Client: The target is a DUF7768 domain-containing protein: MSEATLAIAKLRTNKPNPNYRPLIFVVAPFTEVVKKDPVIVHKVQSYCRFVYQHGGIPICPQLYLPQFINLHHSQEFQVATFINIVLLTKCAEAWSFGKPTHDMCYFIRFAKRKNKNIRYFNNEMEAN

The starting minibinder is: MNLSKEEVERLVREELRRLEEKYGEGNPDEDIRFQFRMLKKAIEDILKEYEDPEEIARRVRFSLGLFRALVRMEEEEKRRNQ

Modelled complex:
């Protein structure tokens, strides 16, 4: 049995628990990250690390989309919104950090409509 | 046999008027109203940025497709939650 086949088999030992490495959508202030404020970017990076340290796979398009999508261009903003919603739909949970902004409220409402487990934290990553 | 930019713009604005009846500011869903405003903004930007009518039509068709997909996903979830 190849090493690749054995690695695949080990992953499948947790098959009955589809959330054993849950994808967690990080709800954070998207518009502020687009402005490239380094304080905000660093803070959102720390939210992703918090998810990682607590056993989740952080899904945070806000951090990587600006690297190749011009979010000041309106059609590209539509694409970014679609990507965020598709990824949120595939996540098991959504974790919201800080006081919700307009963009964050949109994603929170969508997560609620999908009946996803939503957790709320303040800017210091303390549970509300 | 080629439509001008001005002819494409007229057709696009007619389509936006038709969609506004259903998805514009009279729609009760604030998220649909927001997405329609983003669609309108995207179309205005396409019309400003491009001169080639075929490129404009292609990009407008793509923006309309994204808008319709987002609205469909929203409406589908509403039916499920009733």

Consultant: All structures and binding effects here are computed predictions rather than measurements.

Client: The first variant puts tryptophan in place of both binder Glu30, which salt-bridges target Arg109 from helix 2, and binder Phe62, which rests against target Gln75 and Val79 from helix 3. True or false: this weakens binding.

Consultant: True, predicted binding is weaker, so the starting design remains the current lead. No reliable bound arrangement emerges. Lost charge or added bulk could be responsible, and neither mutation is tested alone.

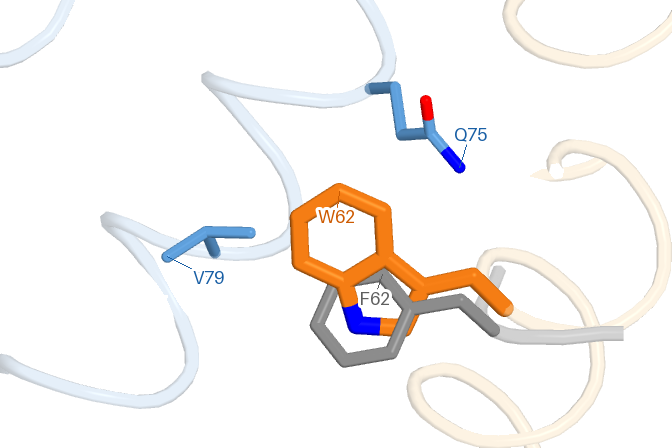
Tryptophan (orange) in place of binder Phe62 (gray), with target Gln75 and Val79 (blue). Here and below, any dashes link polar atoms that lie close in one sampled model; the discussion ignores those that don't recur across predictions.

Client: Binder Leu39, in helix 2, grazes target Gln78. How does glutamine in its place rank against the current lead?

Consultant: About level in predicted binding, so it is not kept. Gln39 hydrogen-bonds to target Gln78, but binder Arg59 and Ser63 lose hydrogen bonds to target Gln75. Gains and losses across the interface may cancel.

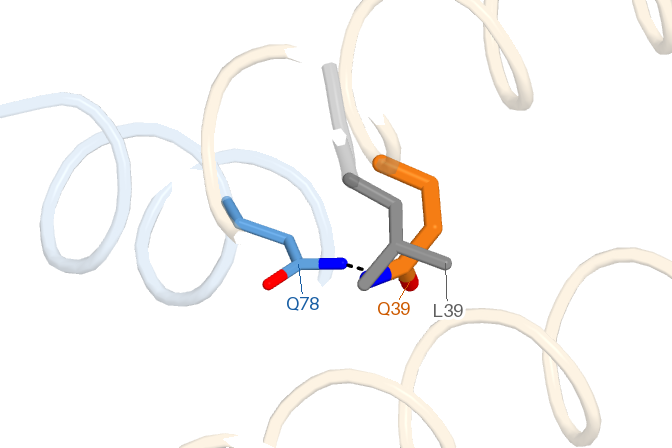
Glutamine in place of binder Leu39, with target Gln78.

Client: With alanine in place of Asp29, a binder loop residue just reaching target Arg113, is binding tighter or looser?

Consultant: Neither; it is modelled as about the same, and aspartate stays. Alanine has no steady target contact, which suggests that this peripheral position contributes little.

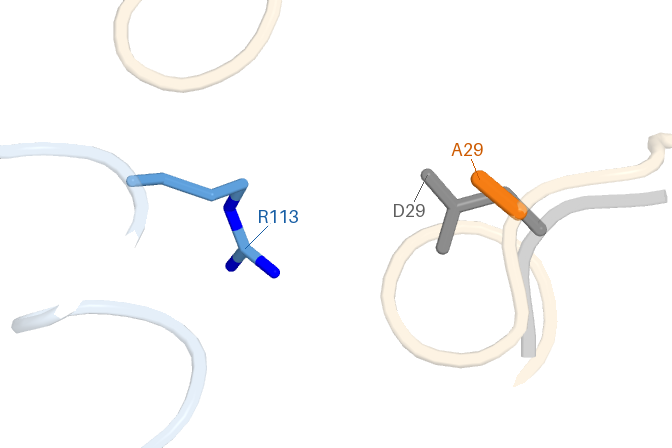
Alanine in place of binder Asp29, with target Arg113.

Client: Binder Asp45, in helix 2, hydrogen-bonds to target Ser74. Does leucine in its place reduce binding?

Consultant: Yes, predicted binding falls sharply, and the binder cannot be placed with confidence. Leucine's side chain cannot accept a hydrogen bond from the serine, so a polar anchor is probably lost.

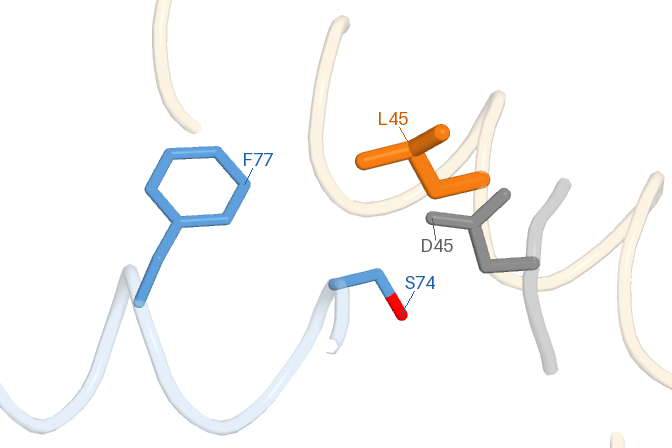
Leucine in place of binder Asp45, with target Ser74 and Phe77.

Client: Does phenylalanine in place of binder Leu39, at the fringe of target Gln78, sacrifice binding strength?

Consultant: No, computed strength is roughly preserved, and the current lead stands. The ring also only brushes target Gln78, so its extra surface apparently finds nothing useful to cover.

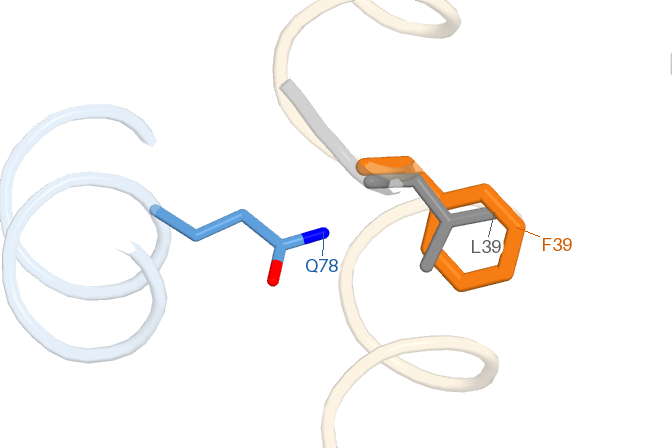
Phenylalanine in place of binder Leu39, with target Gln78.

Client: In binder helix 3, take phenylalanine in place of Leu66, which contacts target Gln78, Val79 and Phe82, plus aspartate in place of Glu77, which lies against target Arg113 and salt-bridges Lys114. True or false: binding weakens.

Consultant: False, it is predicted to strengthen, and this variant becomes the current lead. Phe66 meets target Val79 and Phe82, while Asp77 keeps the glutamate's contacts. Aromatic packing or a shorter, less flexible acid could help, but their contributions cannot be separated.

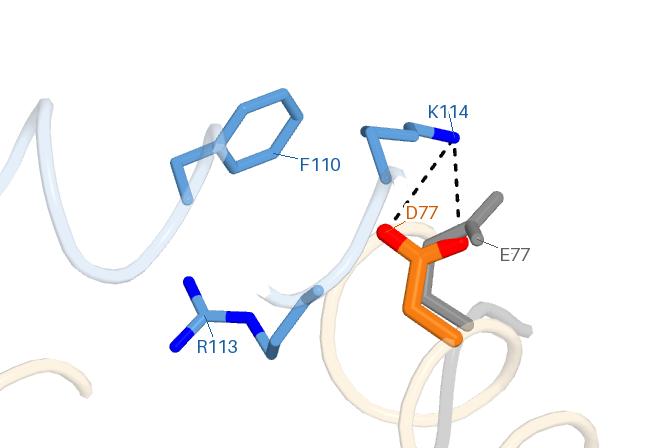
Aspartate in place of binder Glu77, with target Phe110, Arg113 and Lys114.

Client: Binder Tyr50 sits in a loop and skims target Gln75. Where does leucine in its place rank?

Consultant: Below the current lead in predicted binding. Leucine makes no lasting target contact, though losing so faint a touch hardly explains the drop.

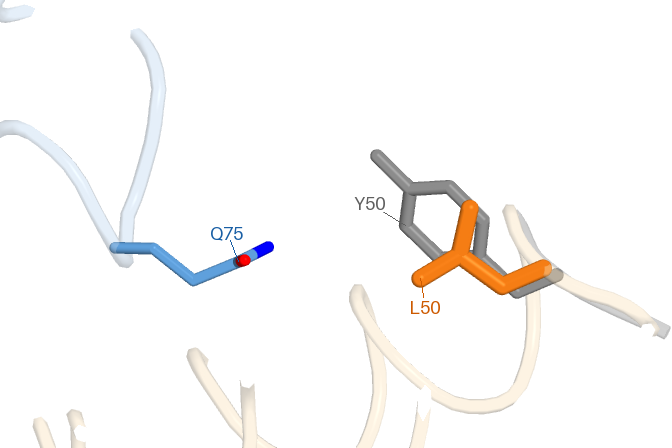
Leucine in place of binder Tyr50, with target Gln75.

Client: Does alanine in place of binder Leu39, still scarcely meeting target Gln78, make binding tighter or looser?

Consultant: Much tighter in the predictions, and the mutation joins the current lead. Alanine also hardly reaches target Gln78, but binder Met38 gains contact with target Thr81, and binder Met73 with target Phe110, although binder Glu74 loses its salt bridge. Since leucine, glutamine and phenylalanine rank alike, a small residue may let helix 2 settle better.

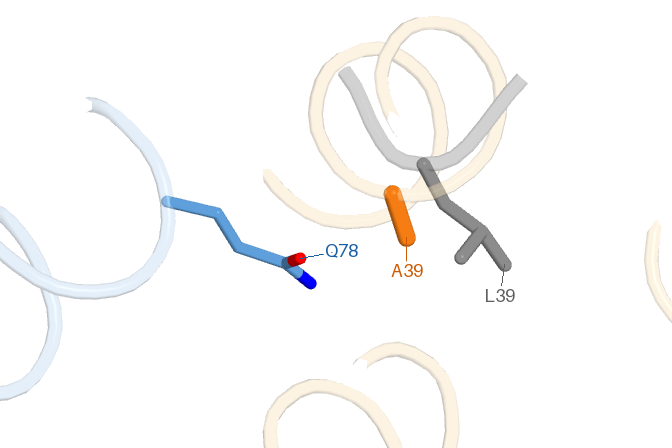
Alanine in place of binder Leu39, with target Gln78.

Client: Binder Met38, in helix 2, nestles against target Phe77, Gln78 and Thr81. Does tryptophan in its place reduce binding?

Consultant: Yes, modelled binding drops. Tryptophan retains only target Phe77, and binder Met73 loses target Phe110. The rigid double ring is probably too large for this spot.

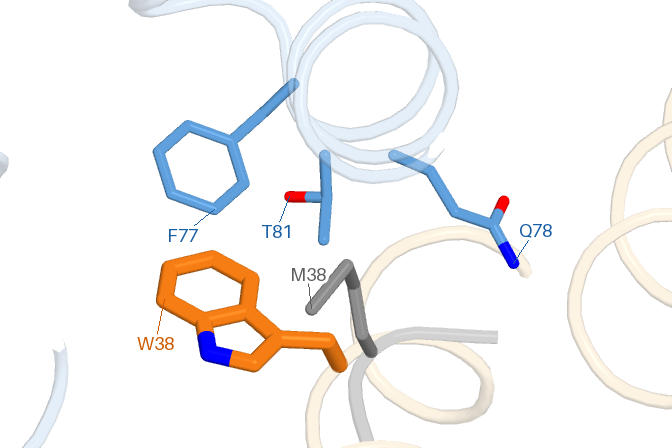
Tryptophan in place of binder Met38, with target Phe77, Gln78 and Thr81.

Client: Does isoleucine in place of that same Met38 sacrifice strength?

Consultant: No, predicted strength improves, making this the current lead. Ile38 sits against target Phe77 and Gln78, and binder Phe34 gains contact with target Asp103. A compact, branched hydrophobic side chain may fit better than flexible methionine or bulky tryptophan.

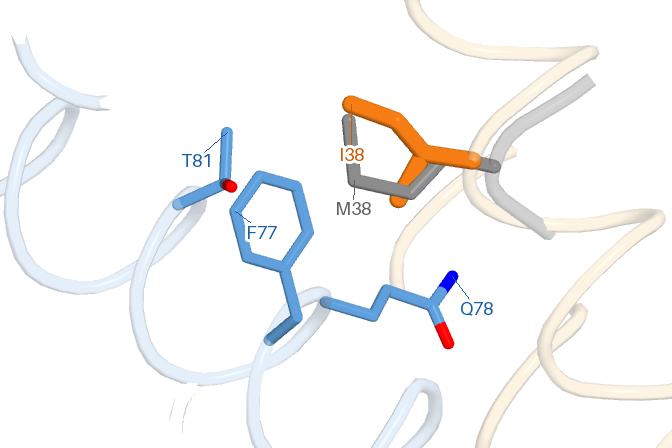
Isoleucine in place of binder Met38, with target Phe77, Gln78 and Thr81.

Client: Binder Ala42, in helix 2, rests on target Gln75. True or false: glycine in its place weakens binding.

Consultant: True, weaker binding is expected. Glycine makes only glancing contact with target Ser74 and Gln75. Removing the methyl group likely costs both packing and helix stability.

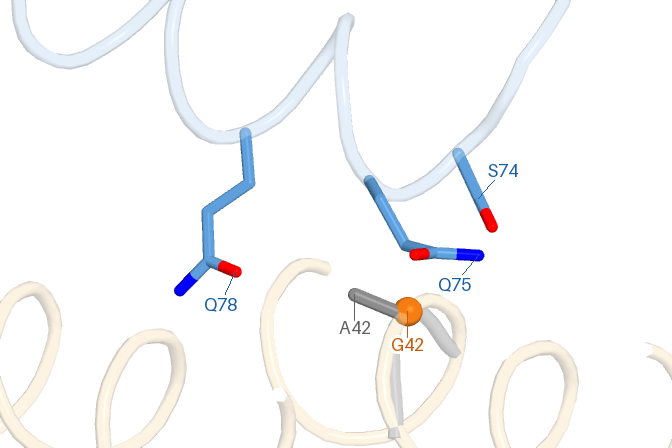
Glycine in place of binder Ala42, with target Ser74, Gln75 and Gln78.

Client: In binder helix 3, consider tryptophan in place of Phe66, which touches target Gln78, Val79 and Phe82, with leucine in place of Met73, which touches target Phe110 and Lys114. How does that variant rank?

Consultant: Below the current lead, by prediction. Trp66 loses target Val79, while Leu73 keeps both partners. The larger ring may fit poorly, but either mutation could be responsible.

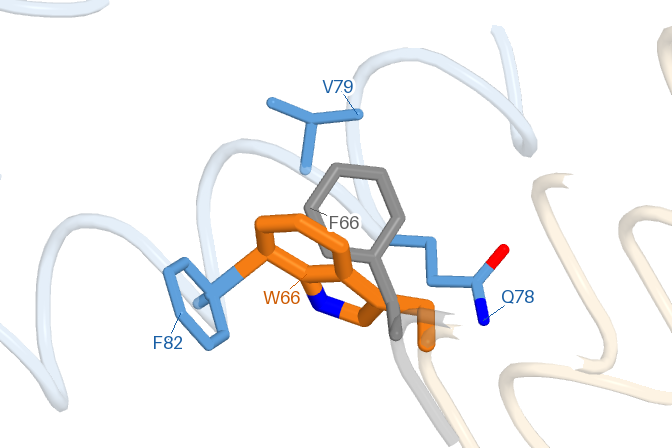
Tryptophan in place of binder Phe66, with target Gln78, Val79 and Phe82.

Client: Binder Asp77 now salt-bridges both target Arg113 and Lys114. Is binding tighter or looser with glutamine in its place?

Consultant: Far looser, as modelled. Glutamine lies against target Arg113 and hydrogen-bonds to its backbone, but both of the aspartate's salt bridges vanish. This basic patch seems to need a negative charge, which glutamate and aspartate both supply.

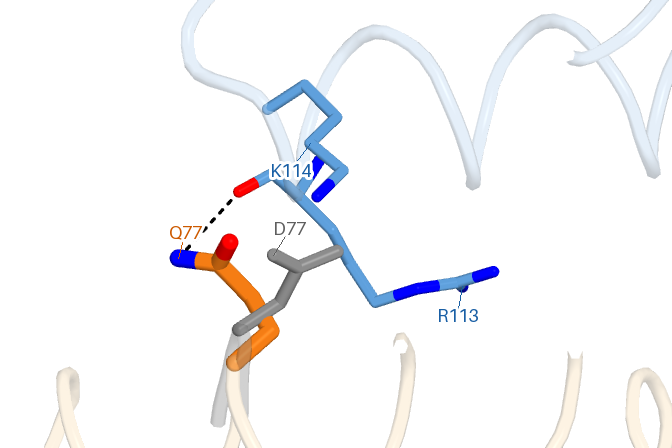
Glutamine in place of binder Asp77, with target Arg113 and Lys114.

Client: Binder Glu74, in helix 3, leans on target Arg113. Does leucine in its place reduce binding?

Consultant: Yes, the predicted loss is large. Leucine contacts target Phe110 and Arg113, adding a backbone hydrogen bond to the latter, but binder Phe34, Phe66 and Met73 each lose a contact. Glutamate's charge may matter near this basic patch even without a salt bridge.

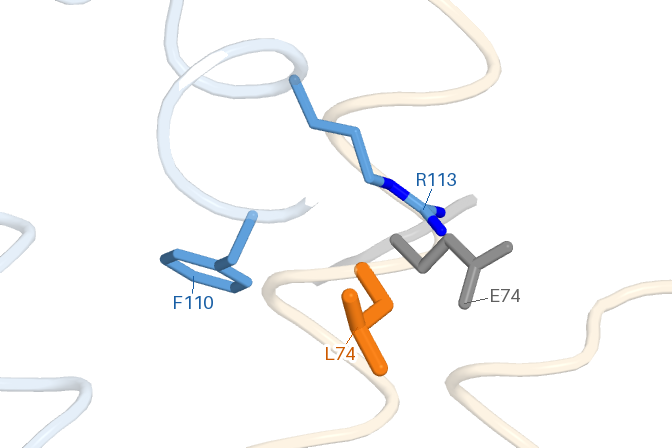
Leucine in place of binder Glu74, with target Phe110 and Arg113.

Client: Take leucine in place of binder Ala39, which grazes target Gln78, and proline in place of binder Arg59, which hydrogen-bonds to target Gln75 from helix 3. Does that sacrifice strength?

Consultant: Yes, a great deal of computed strength. Leu39 still only grazes target Gln78, Pro59 has a backbone hydrogen bond with target Gln75, and binder Glu30, Phe34 and Ile46 lose packing contacts. Restoring leucine reverses an earlier favorable mutation, and proline may disturb the helix, but their shares are unknown.

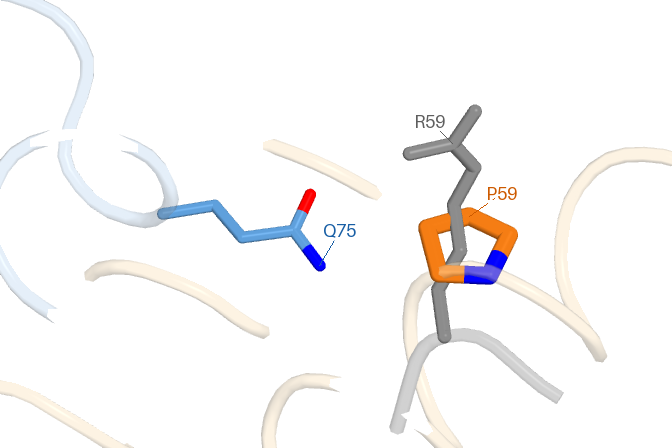
Proline in place of binder Arg59, with target Gln75.

Client: True or false: leucine in place of binder Ala42, which sits against target Gln75, weakens binding.

Consultant: True, predicted binding is far weaker, with no dependable bound arrangement. As glycine also does worse, there is probably room for a methyl group and little more.

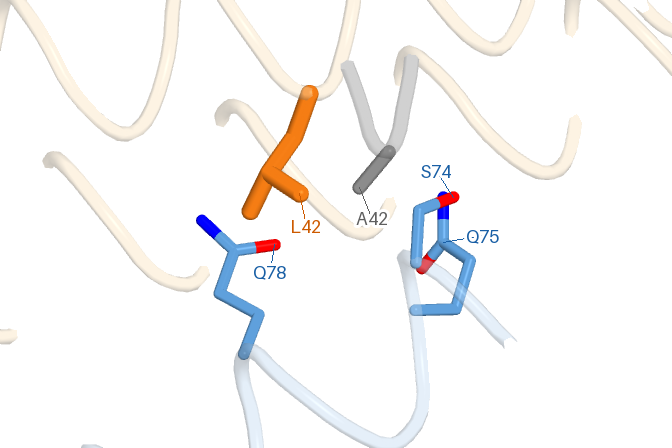
Leucine in place of binder Ala42, with target Ser74, Gln75 and Gln78.

Client: Which variant ranks best overall?

Consultant: The one with isoleucine in place of Met38, alanine in place of Leu39, phenylalanine in place of Leu66 and aspartate in place of Glu77. Its interface is confidently modelled, and its predicted binding is far better than the starting design's.

Its sequence is: MNLSKEEVERLVREELRRLEEKYGEGNPDEDIRFQFRIAKKAIEDILKEYEDPEEIARRVRFSLGFFRALVRMEEEDKRRNQ

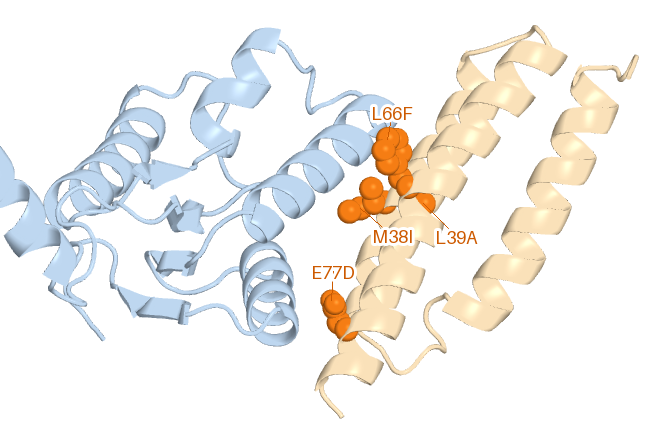
The whole final complex, with the target pale blue, the binder pale orange and side chains that differ from the start as orange spheres.

Client: What does this target want from a binder?

Consultant: The predictions favor two helices lying against a mostly helical site. On binder helix 2, they favor compact, hydrophobic Ile38 against target Phe77, small alanines at 39 and 42, and Asp45 as a hydrogen-bond partner for target Ser74.

On binder helix 3, Phe66, Leu70 and Met73 cover a hydrophobic patch formed by target Val79, Phe82, Ile85 and Phe110, though no variant isolates their contributions. Acids are strongly favored at binder positions 74 and 77, near target Arg113 and Lys114. Binder Glu30 and Asp31 extend that charge pairing to target Arg109.

The predictions argue against removing the acids at binder positions 45, 74 and 77, putting tryptophan at 38 or leucine at 50, keeping a large residue at 39, and either shrinking or enlarging Ala42.